How does a protein grip a helical surface that offers so little grease? The site before us mixes glutamates, lysine and arginine with threonines, an asparagine and a few aliphatic side chains, and any polar group a binder covers must be compensated for the water it loses. The target is a DUF4890 domain-containing protein from Bacteroidota, and the binder is a nanobody, numbered sequentially rather than by an antibody scheme. All structures and binding effects here are model predictions, not experimental findings.

Target sequence: MRTILTTLALAVGMSLMAQDANAGKDKKTPEERAAKRTEQMTKDLGLSSEQVAKVNTINLNFARYSSDVEAAGKGADVEGRTKALKAKRDAELKAVLTPEQYTKYEEIRAKKQADKKSKDAGN

Starting nanobody: QVQLQESGGGLVQPGGSLRLSCAASGSISSLNFPGWYRQAPGKQREPVAISFSSGDTEYAEPVKGRFTISRDNAQNKVYLQMNSLKPEDTAVYYCWLFDLLTNRLSWGQGTQVTVSS

A model of the two together, with the target as the first chain:
């Protein structure tokens, strides 16, 4: 089991600032984003029930901490912290997923990134 | 914690049909995803069907085209329609619900399905 997730959770609590309330409510809470992400990964990668729980914990922690970093303010610190969070999430996922699942995870993310760049360039 | 109770299992001849039902003690919402697993004697528990919040479903290869998962959120129930049953479908079938908001997994006690002449 992963103790890294509890360490990441302990890094929270840096700000008492009000959350941005203008986000759409269907997918905008950290918990809702994590749940949708976990569901999509389960479908895409064929996760076992044991893997789903571990992946959901990783996604929940990432979503909550990313939300706290964003709420704390903009700047180089936000960008650097977000990059570190993504790297930590991916390392934790690599430990939970099989090598085949992790390779597919990376391929799906690369395709989504490429598709987003193509859409942004269209018109 | 949500409690799950399966029903609808039994003995059926090859080629027959059964409909399994799973009653949940709590609300089934778009932030849960239910599924069915089965365990045959001497084998590990294996996935059978999963119902996603998007409306998408996934099935294990041996049951594709024969089994259909559905849910009724208003009645807090999940179903597995099992058609064209084969002896290899003989197993204890477990309802499963993962609550993604609470990160809690619930299993039912199981219902026996036996396909034999």
């Amino acid at each position: 089991m992963r103790t890294i997730l509890t360490t990441l959770a302990l890094a929270v609590g840096m700000s008492l600032m009000a959350q941005d309330a203008n986000a759409g409510k269907d997918k905008k809470t950290p918990e809702e984003r994590a749940a949708k992400r976990t569901e999509q990964m389960t479908k895409d990668l064929g996760l076992s029930s044991e893997q789903v729980a571990k992946v959901n914990t990783i996604n929940l922690n990432f979503a909550r901490y990313s939300s706290d970093v964003e709420a704390a303010g903009k700047g180089a610190d936000v960008e650097g912290r977000t990059k570190a969070l993504k790297a930590k999430r991916d390392a934790e996922l690599k430990a939970v997923l099989t090598p085949e699942q992790y390779t597919k995870y990376e391929e799906i993310r690369a395709k989504k990134q490429a598709d987003k760049k193509s859409k942004d360039a269209g018109n | 914690q949500v409690q799950l109770q399966e029903s609808g299992g039994g003995l059926v001849q090859p080629g027959g049909s059964l409909r399994l039902s799973c009653a949940a003690s709590g609300s089934i919402s778009s932030l849960n995803f239910p599924g069915w697993y089965r365990q045959a004697p001497g084998k590990q528990r294996e996935p059978v069907a999963i119902s996603f919040s998007s409306g998408d479903t996934e099935y294990a290869e041996p049951v594709k085209g024969r089994f259909t998962i559905s849910r009724d959120n208003a009645q807090n129930k999940v179903y597995l329609q099992m058609n064209s049953l084969k002896p290899e479908d003989t197993a204890v079938y477990y309802c499963w619900l993962f609550d993604l908001l609470t990160n809690r997994l619930s299993w039912g006690q199981g219902t026996q399905v036996t396909v034999s002449s």

Each candidate is made from, and compared with, the best design so far, which we call the reference.

We begin with L100V in CDR3, where the leucine rests on target A35 and T38 and its backbone hydrogen-bonds to target N56. Bearing this mutation, the binder is predicted to bind about as strongly. The pose shifts, and valine keeps A35 and the backbone bond but loses T38. A new contact between binder F33 and target E39 may compensate. We keep leucine.

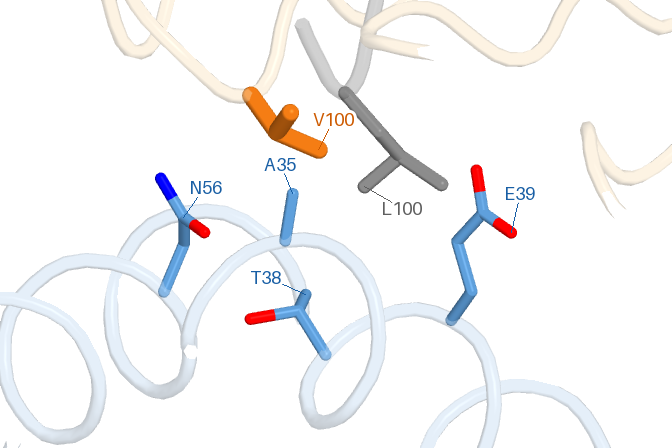
L100V beside target A35, T38, E39 and N56, with the old side chain gray, the new one orange and target residues blue. These views use one predicted model apiece and draw its polar contacts as dashes; the text goes by what most predictions agree on, which may be fewer bonds.

In CDR2, S54G removes a serine that only grazes target E39 and K43. The target is engaged about as well in the model. Glycine makes no steady contact, and the shifted pose loses the bond from binder Y37 to the target S49 backbone while binder N103 gains target A53. The serine seems dispensable here, but the reference stands.

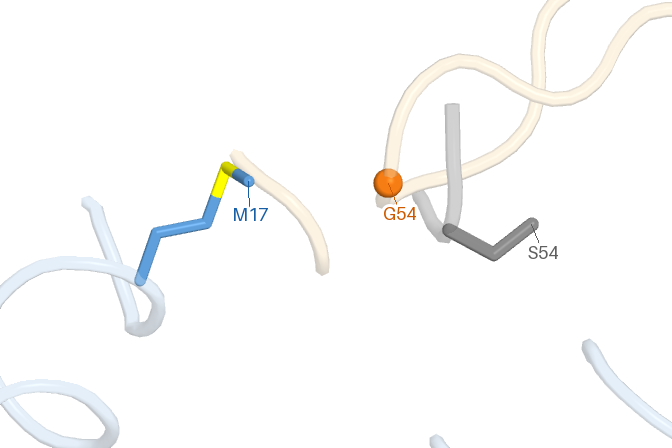
S54G, with the old binder laid onto the new pose and target M17 drawn.

Next door, S53N replaces a serine that hydrogen-bonds to target E39 through both backbone and side chain. Predicted affinity is roughly maintained. The pose moves and only the backbone bond survives, so that may be the more important one. Serine stays.

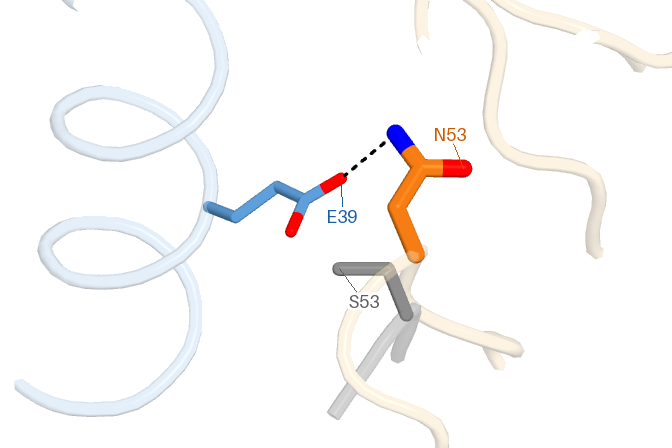
S53N beside target E39.

Back in CDR3, N103F replaces an asparagine hydrogen-bonded to target N56 and T57. Affinity will probably decrease. No reliable pose emerges, but a phenyl ring cannot supply those bonds, and may leave both partners unsatisfied.

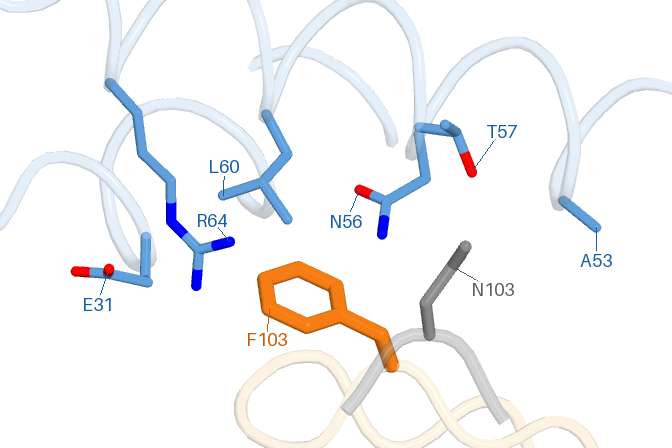
N103F with target A53, N56, T57 and L60 among the residues drawn.

Now consider D56Y in CDR2, where the binder's aspartate forms a salt bridge with target K43. The candidate is predicted to underperform the reference. Its placement is uncertain, though losing the charge opposite the lysine is a plausible cause.

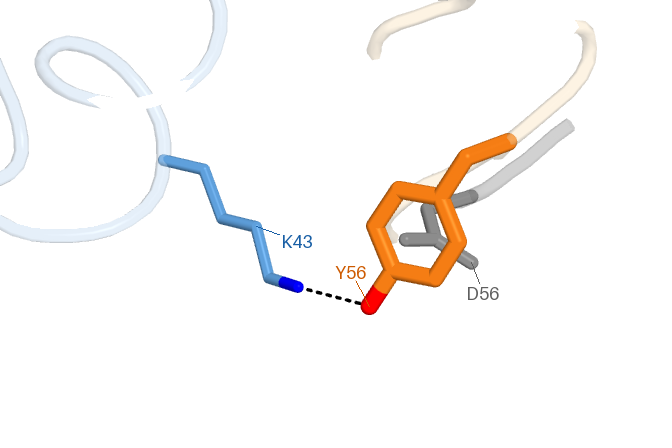
D56Y beside target K43.

F98L changes a CDR3 phenylalanine lying against target V52, A53 and N56. Modelled binding improves. In a shifted pose, leucine keeps V52 and A53 and lets go of N56. An aliphatic side chain may fit this small nonpolar patch more comfortably than a ring. This becomes our reference.

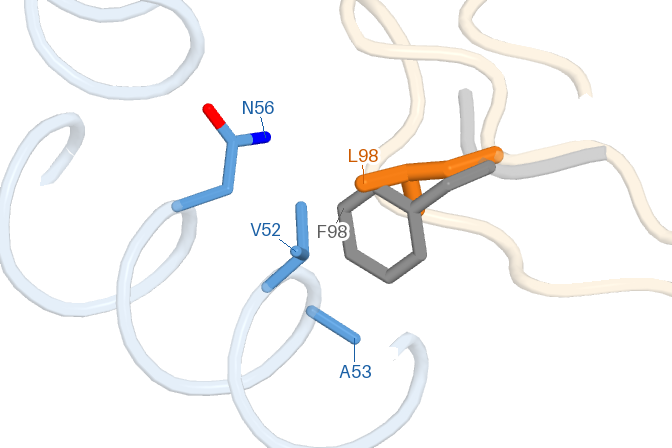
F98L, with the old binder laid onto the new pose, beside target V52, A53 and N56.

D56S puts a small hydroxyl in place of the aspartate paired with target K43. The binder is now expected to bind much less strongly, and the model cannot settle on a pose. Since a large and a small neutral replacement both lose ground, charge probably matters more than size.

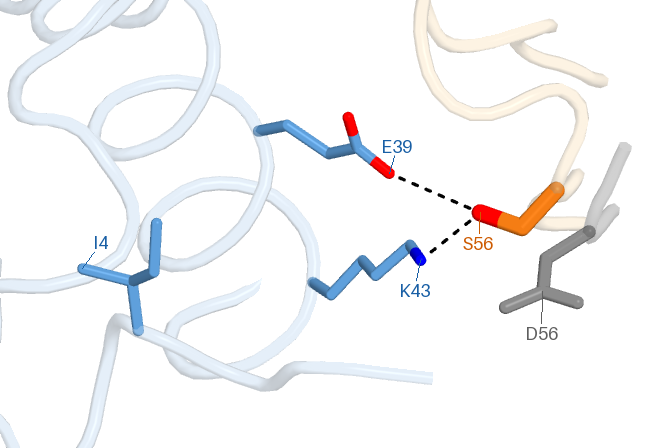
D56S with target I4, E39 and K43.

The next candidate combines L31V and L100S. Binder L31, in CDR1, just brushes target A35, while L100 now lies across target A35, T38, E39 and N56. The model has the target engaged worse than by the reference, with no trustworthy pose. Serine gives up considerable nonpolar surface, but we cannot separate the two mutations.

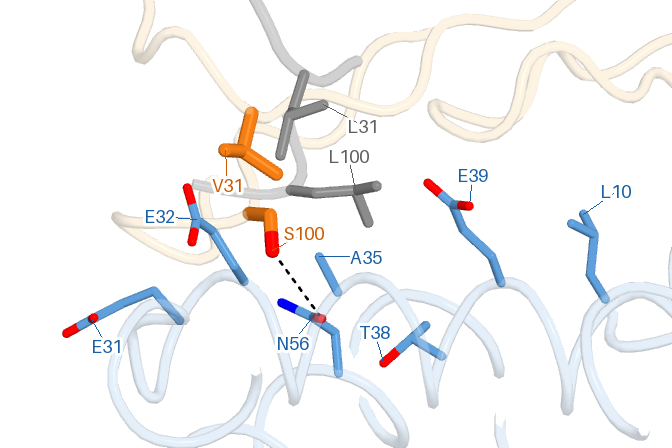
L100S and L31V with target E31, E32, A35, T38, E39 and N56 among the residues drawn.

S30G alters a CDR1 serine with no lasting target contact. Computed affinity is about the same. Glycine makes no contact either, as we might expect outside the interface, and we leave the serine.

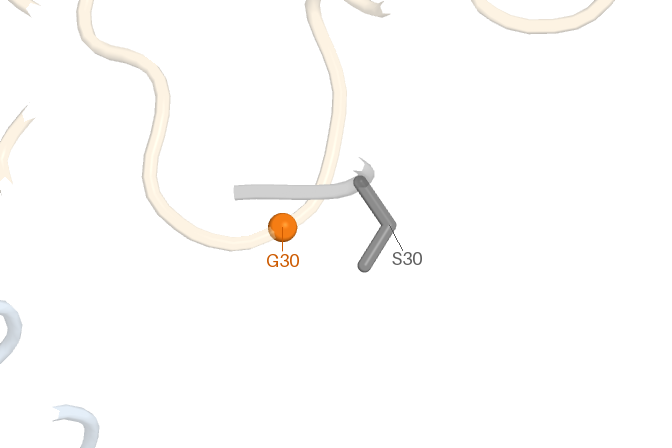
S30G, with the old binder laid onto the new pose and no target residue close enough to draw.

Now we pair E58S with L101F. The binder's glutamate lightly touches target K43, and its leucine has no steady partner in this reference. Affinity is likely to fall. Without a dependable pose, we cannot tell whether less negative charge near the lysine or more bulk in CDR3 is responsible.

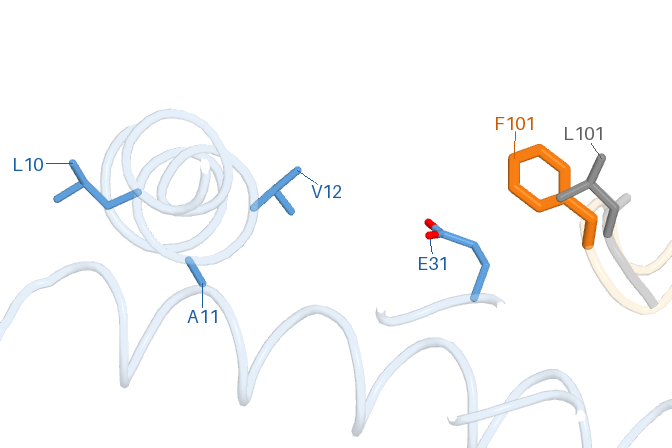
L101F with target L10, A11, V12 and E31.

L31S with L100I revisits the leucine that skims target A35 and the one spanning A35, T38, E39 and N56. The candidate falls far short of the reference in the prediction, and has no well-defined pose. Valine at 100 was tolerated earlier, so branching alone is an unconvincing explanation. Serine at 31 may contribute, but neither mutation is isolated.

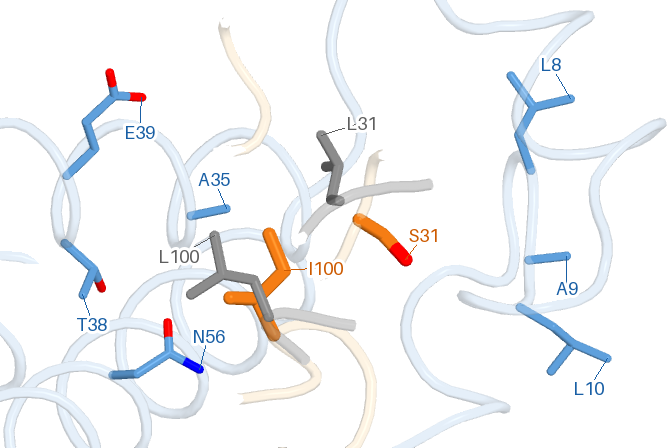
L100I and L31S with target A35, T38, E39 and N56 among the residues drawn.

N103S shortens the asparagine that bonds to target N56 and T57 and now also touches L60. Predicted binding improves greatly. Serine keeps both bonds, adds one to the T57 backbone and nestles against that threonine, although binder L100 loses target E39. A short polar side chain probably allows a closer approach than either asparagine or phenylalanine. We carry it forward.

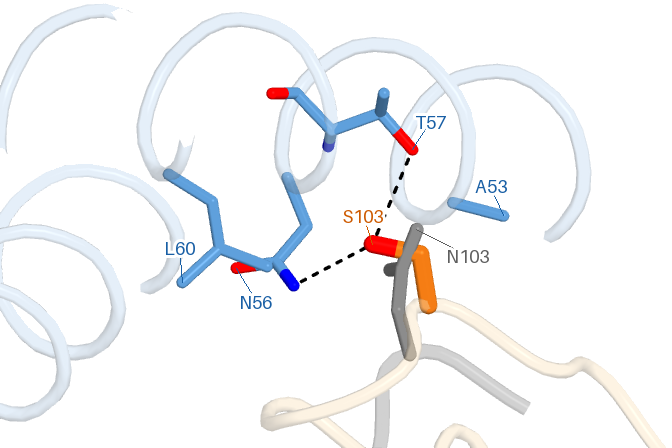
N103S beside target A53, N56, T57 and L60.

Next come L31I and F52I together. Binder L31 now touches target E32, and the F52 ring in CDR2 covers target E39, T42 and K43. Bearing both mutations, the binder is predicted to bind less strongly. I31 has no steady contact, I52 reaches only T42, and binder Y37 loses its bond to the target S49 backbone. Reduced coverage at either position could account for the loss.

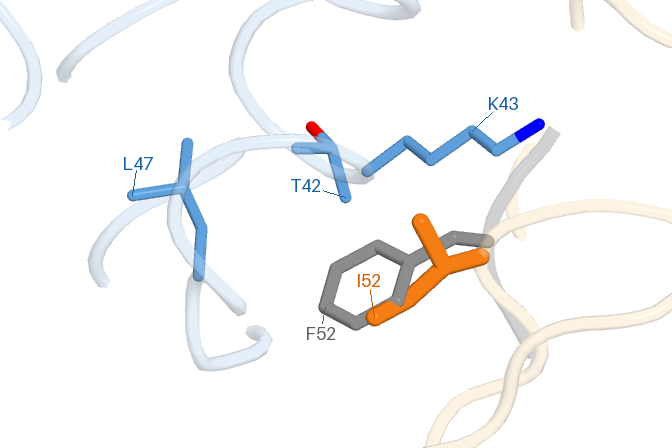
F52I, with the old binder laid onto the new pose, beside target T42, K43 and L47.

L105R replaces a CDR3 leucine that sits against target S49 and E50. The target is engaged far worse in the model. Arginine touches A53 instead and makes no salt bridge with E50. It apparently gives up useful packing without finding a partner for its charge.

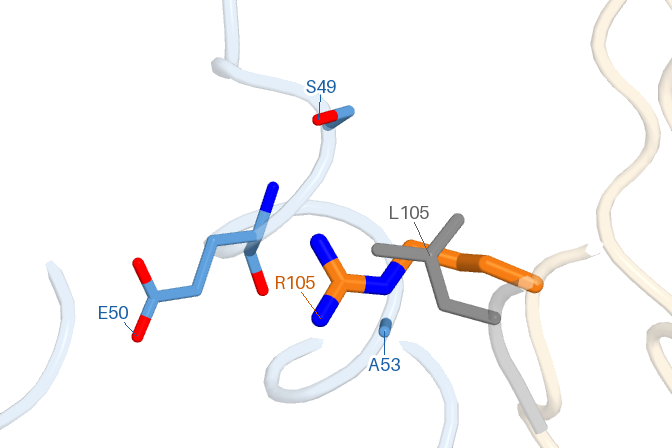
L105R beside target S49, E50 and A53.

L31N changes, on its own, the leucine touching target E32. Predicted affinity decreases. Asparagine finds no stable contact, and binder L100 stops packing against target N56. Every candidate altered at 31 has lost ground, which suggests leucine's reach and nonpolar shape matter, though only this one isolates the position.

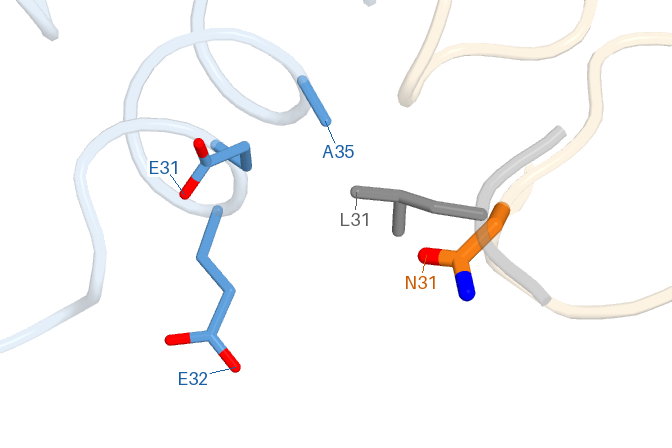
L31N beside target E31, E32 and A35.

S54R replaces a serine that, in this reference, hydrogen-bonds to target E39. Affinity will probably drop sharply. Arginine makes no steady contact, and packing is lost from binder F33 to target V52, binder D56 to target K43, and binder L100 to target N56. Because glycine was tolerated earlier, added bulk or charge is a likelier cause than the missing hydroxyl.

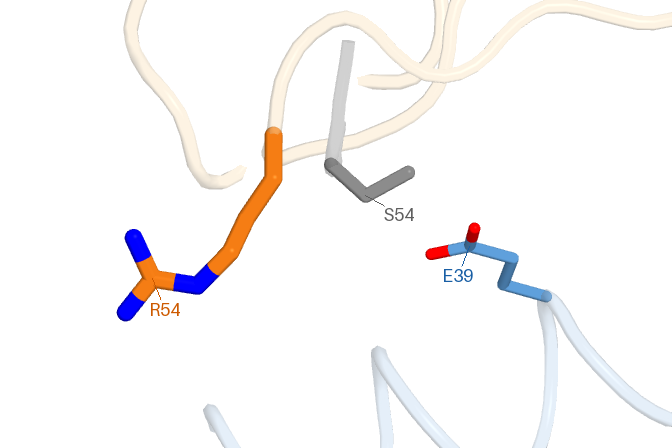
S54R beside target E39.

F33R changes the CDR1 ring resting on target T38, E39 and V52. This candidate is predicted to underperform the reference by a wide margin. The pose is unresolved, but a charged, flexible side chain is presumably a poor cover for valine and threonine methyl groups.

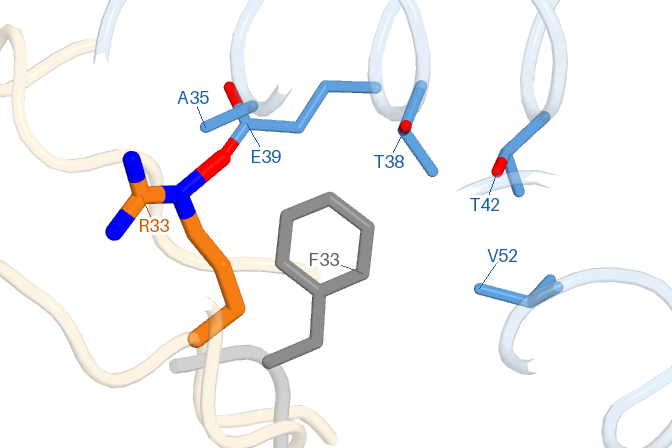
F33R with target A35, T38, E39, T42 and V52.

S103A removes the hydroxyl from the serine bonded to target N56 and T57. Computed binding worsens greatly. Alanine scarcely reaches either residue and the hydrogen bonds vanish, while binder L100 regains target E39. Smallness alone seems insufficient: the position also needs hydrogen bonding.

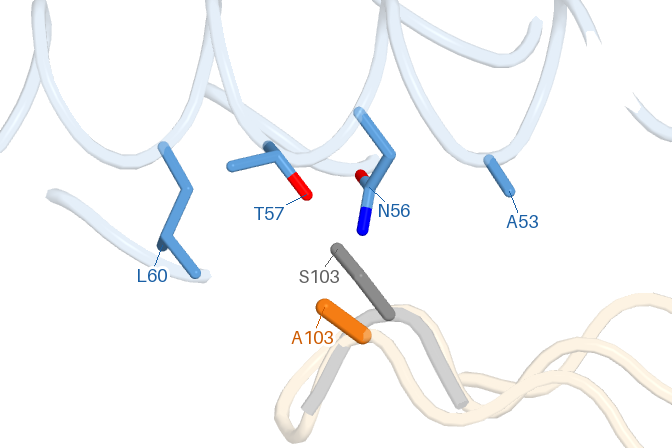
S103A beside target A53, N56, T57 and L60.

L98V with L101A trims two CDR3 leucines, the first against target V52 and A53, the second now against target E31. Bearing these mutations, the binder is predicted to bind much more strongly. Valine keeps both partners, while alanine only brushes target E31, L60 and R64. Binder L31 gains target E31 and binder L100 gains E39, though binder Y37 packs less against target S49. A slimmer loop may seat better, but neither mutation can claim the credit alone. Both are kept.

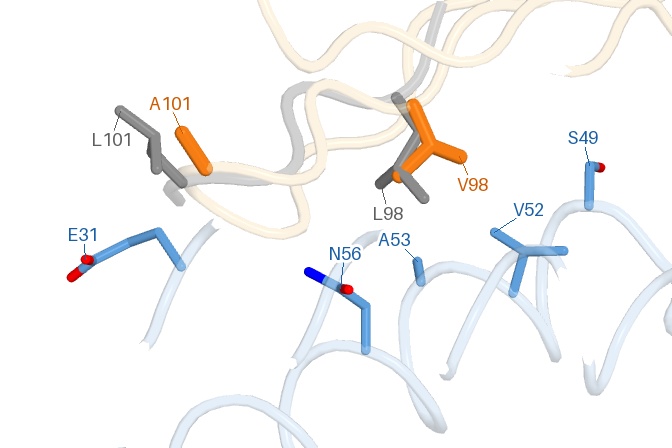
L98V and L101A with target E31, S49, V52, A53 and N56.

That candidate is the best overall. It differs from the start by F98V, L101A and N103S, has a confidently modelled interface, and is predicted to bind far better.

Final nanobody: QVQLQESGGGLVQPGGSLRLSCAASGSISSLNFPGWYRQAPGKQREPVAISFSSGDTEYAEPVKGRFTISRDNAQNKVYLQMNSLKPEDTAVYYCWLVDLATSRLSWGQGTQVTVSS

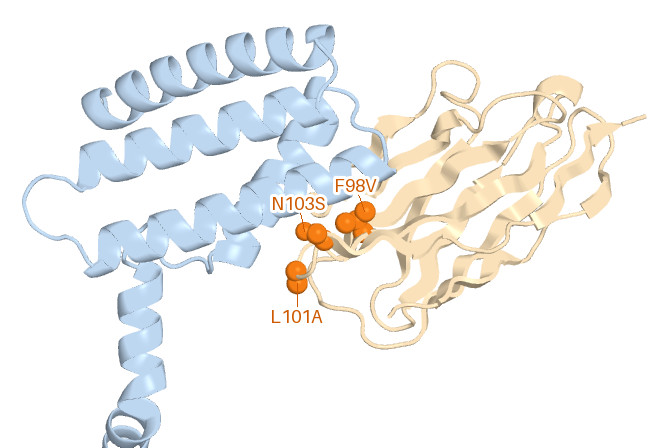
The final complex, target pale blue and binder pale orange, with side chains that differ from the start as orange spheres.

So what does this target want? The predictions favor a compact CDR3, with a modest aliphatic side chain at binder position 98 over target V52 and A53, tested as valine only alongside alanine at 101. At 103 they favor serine, hydrogen-bonded to target N56 and T57. In CDR2, they favor an acid at 56 facing target K43, and keep the backbone bond from 53 to target E39.

Around those polar anchors, the predictions favor retaining the binder's nonpolar cover: L31 on target E31, E32 and A35, F33 on E39, T42 and V52, and L105 on S49 and E50. Binder F52 and L100 also cover broad stretches, though their individual importance is less certain, and Y37 and W96 meet target S49 but were never varied. The predictions disfavor rings at 98 and 103, neutral residues at 56, and arginine at 33, 54 or 105, even with a target glutamate close by.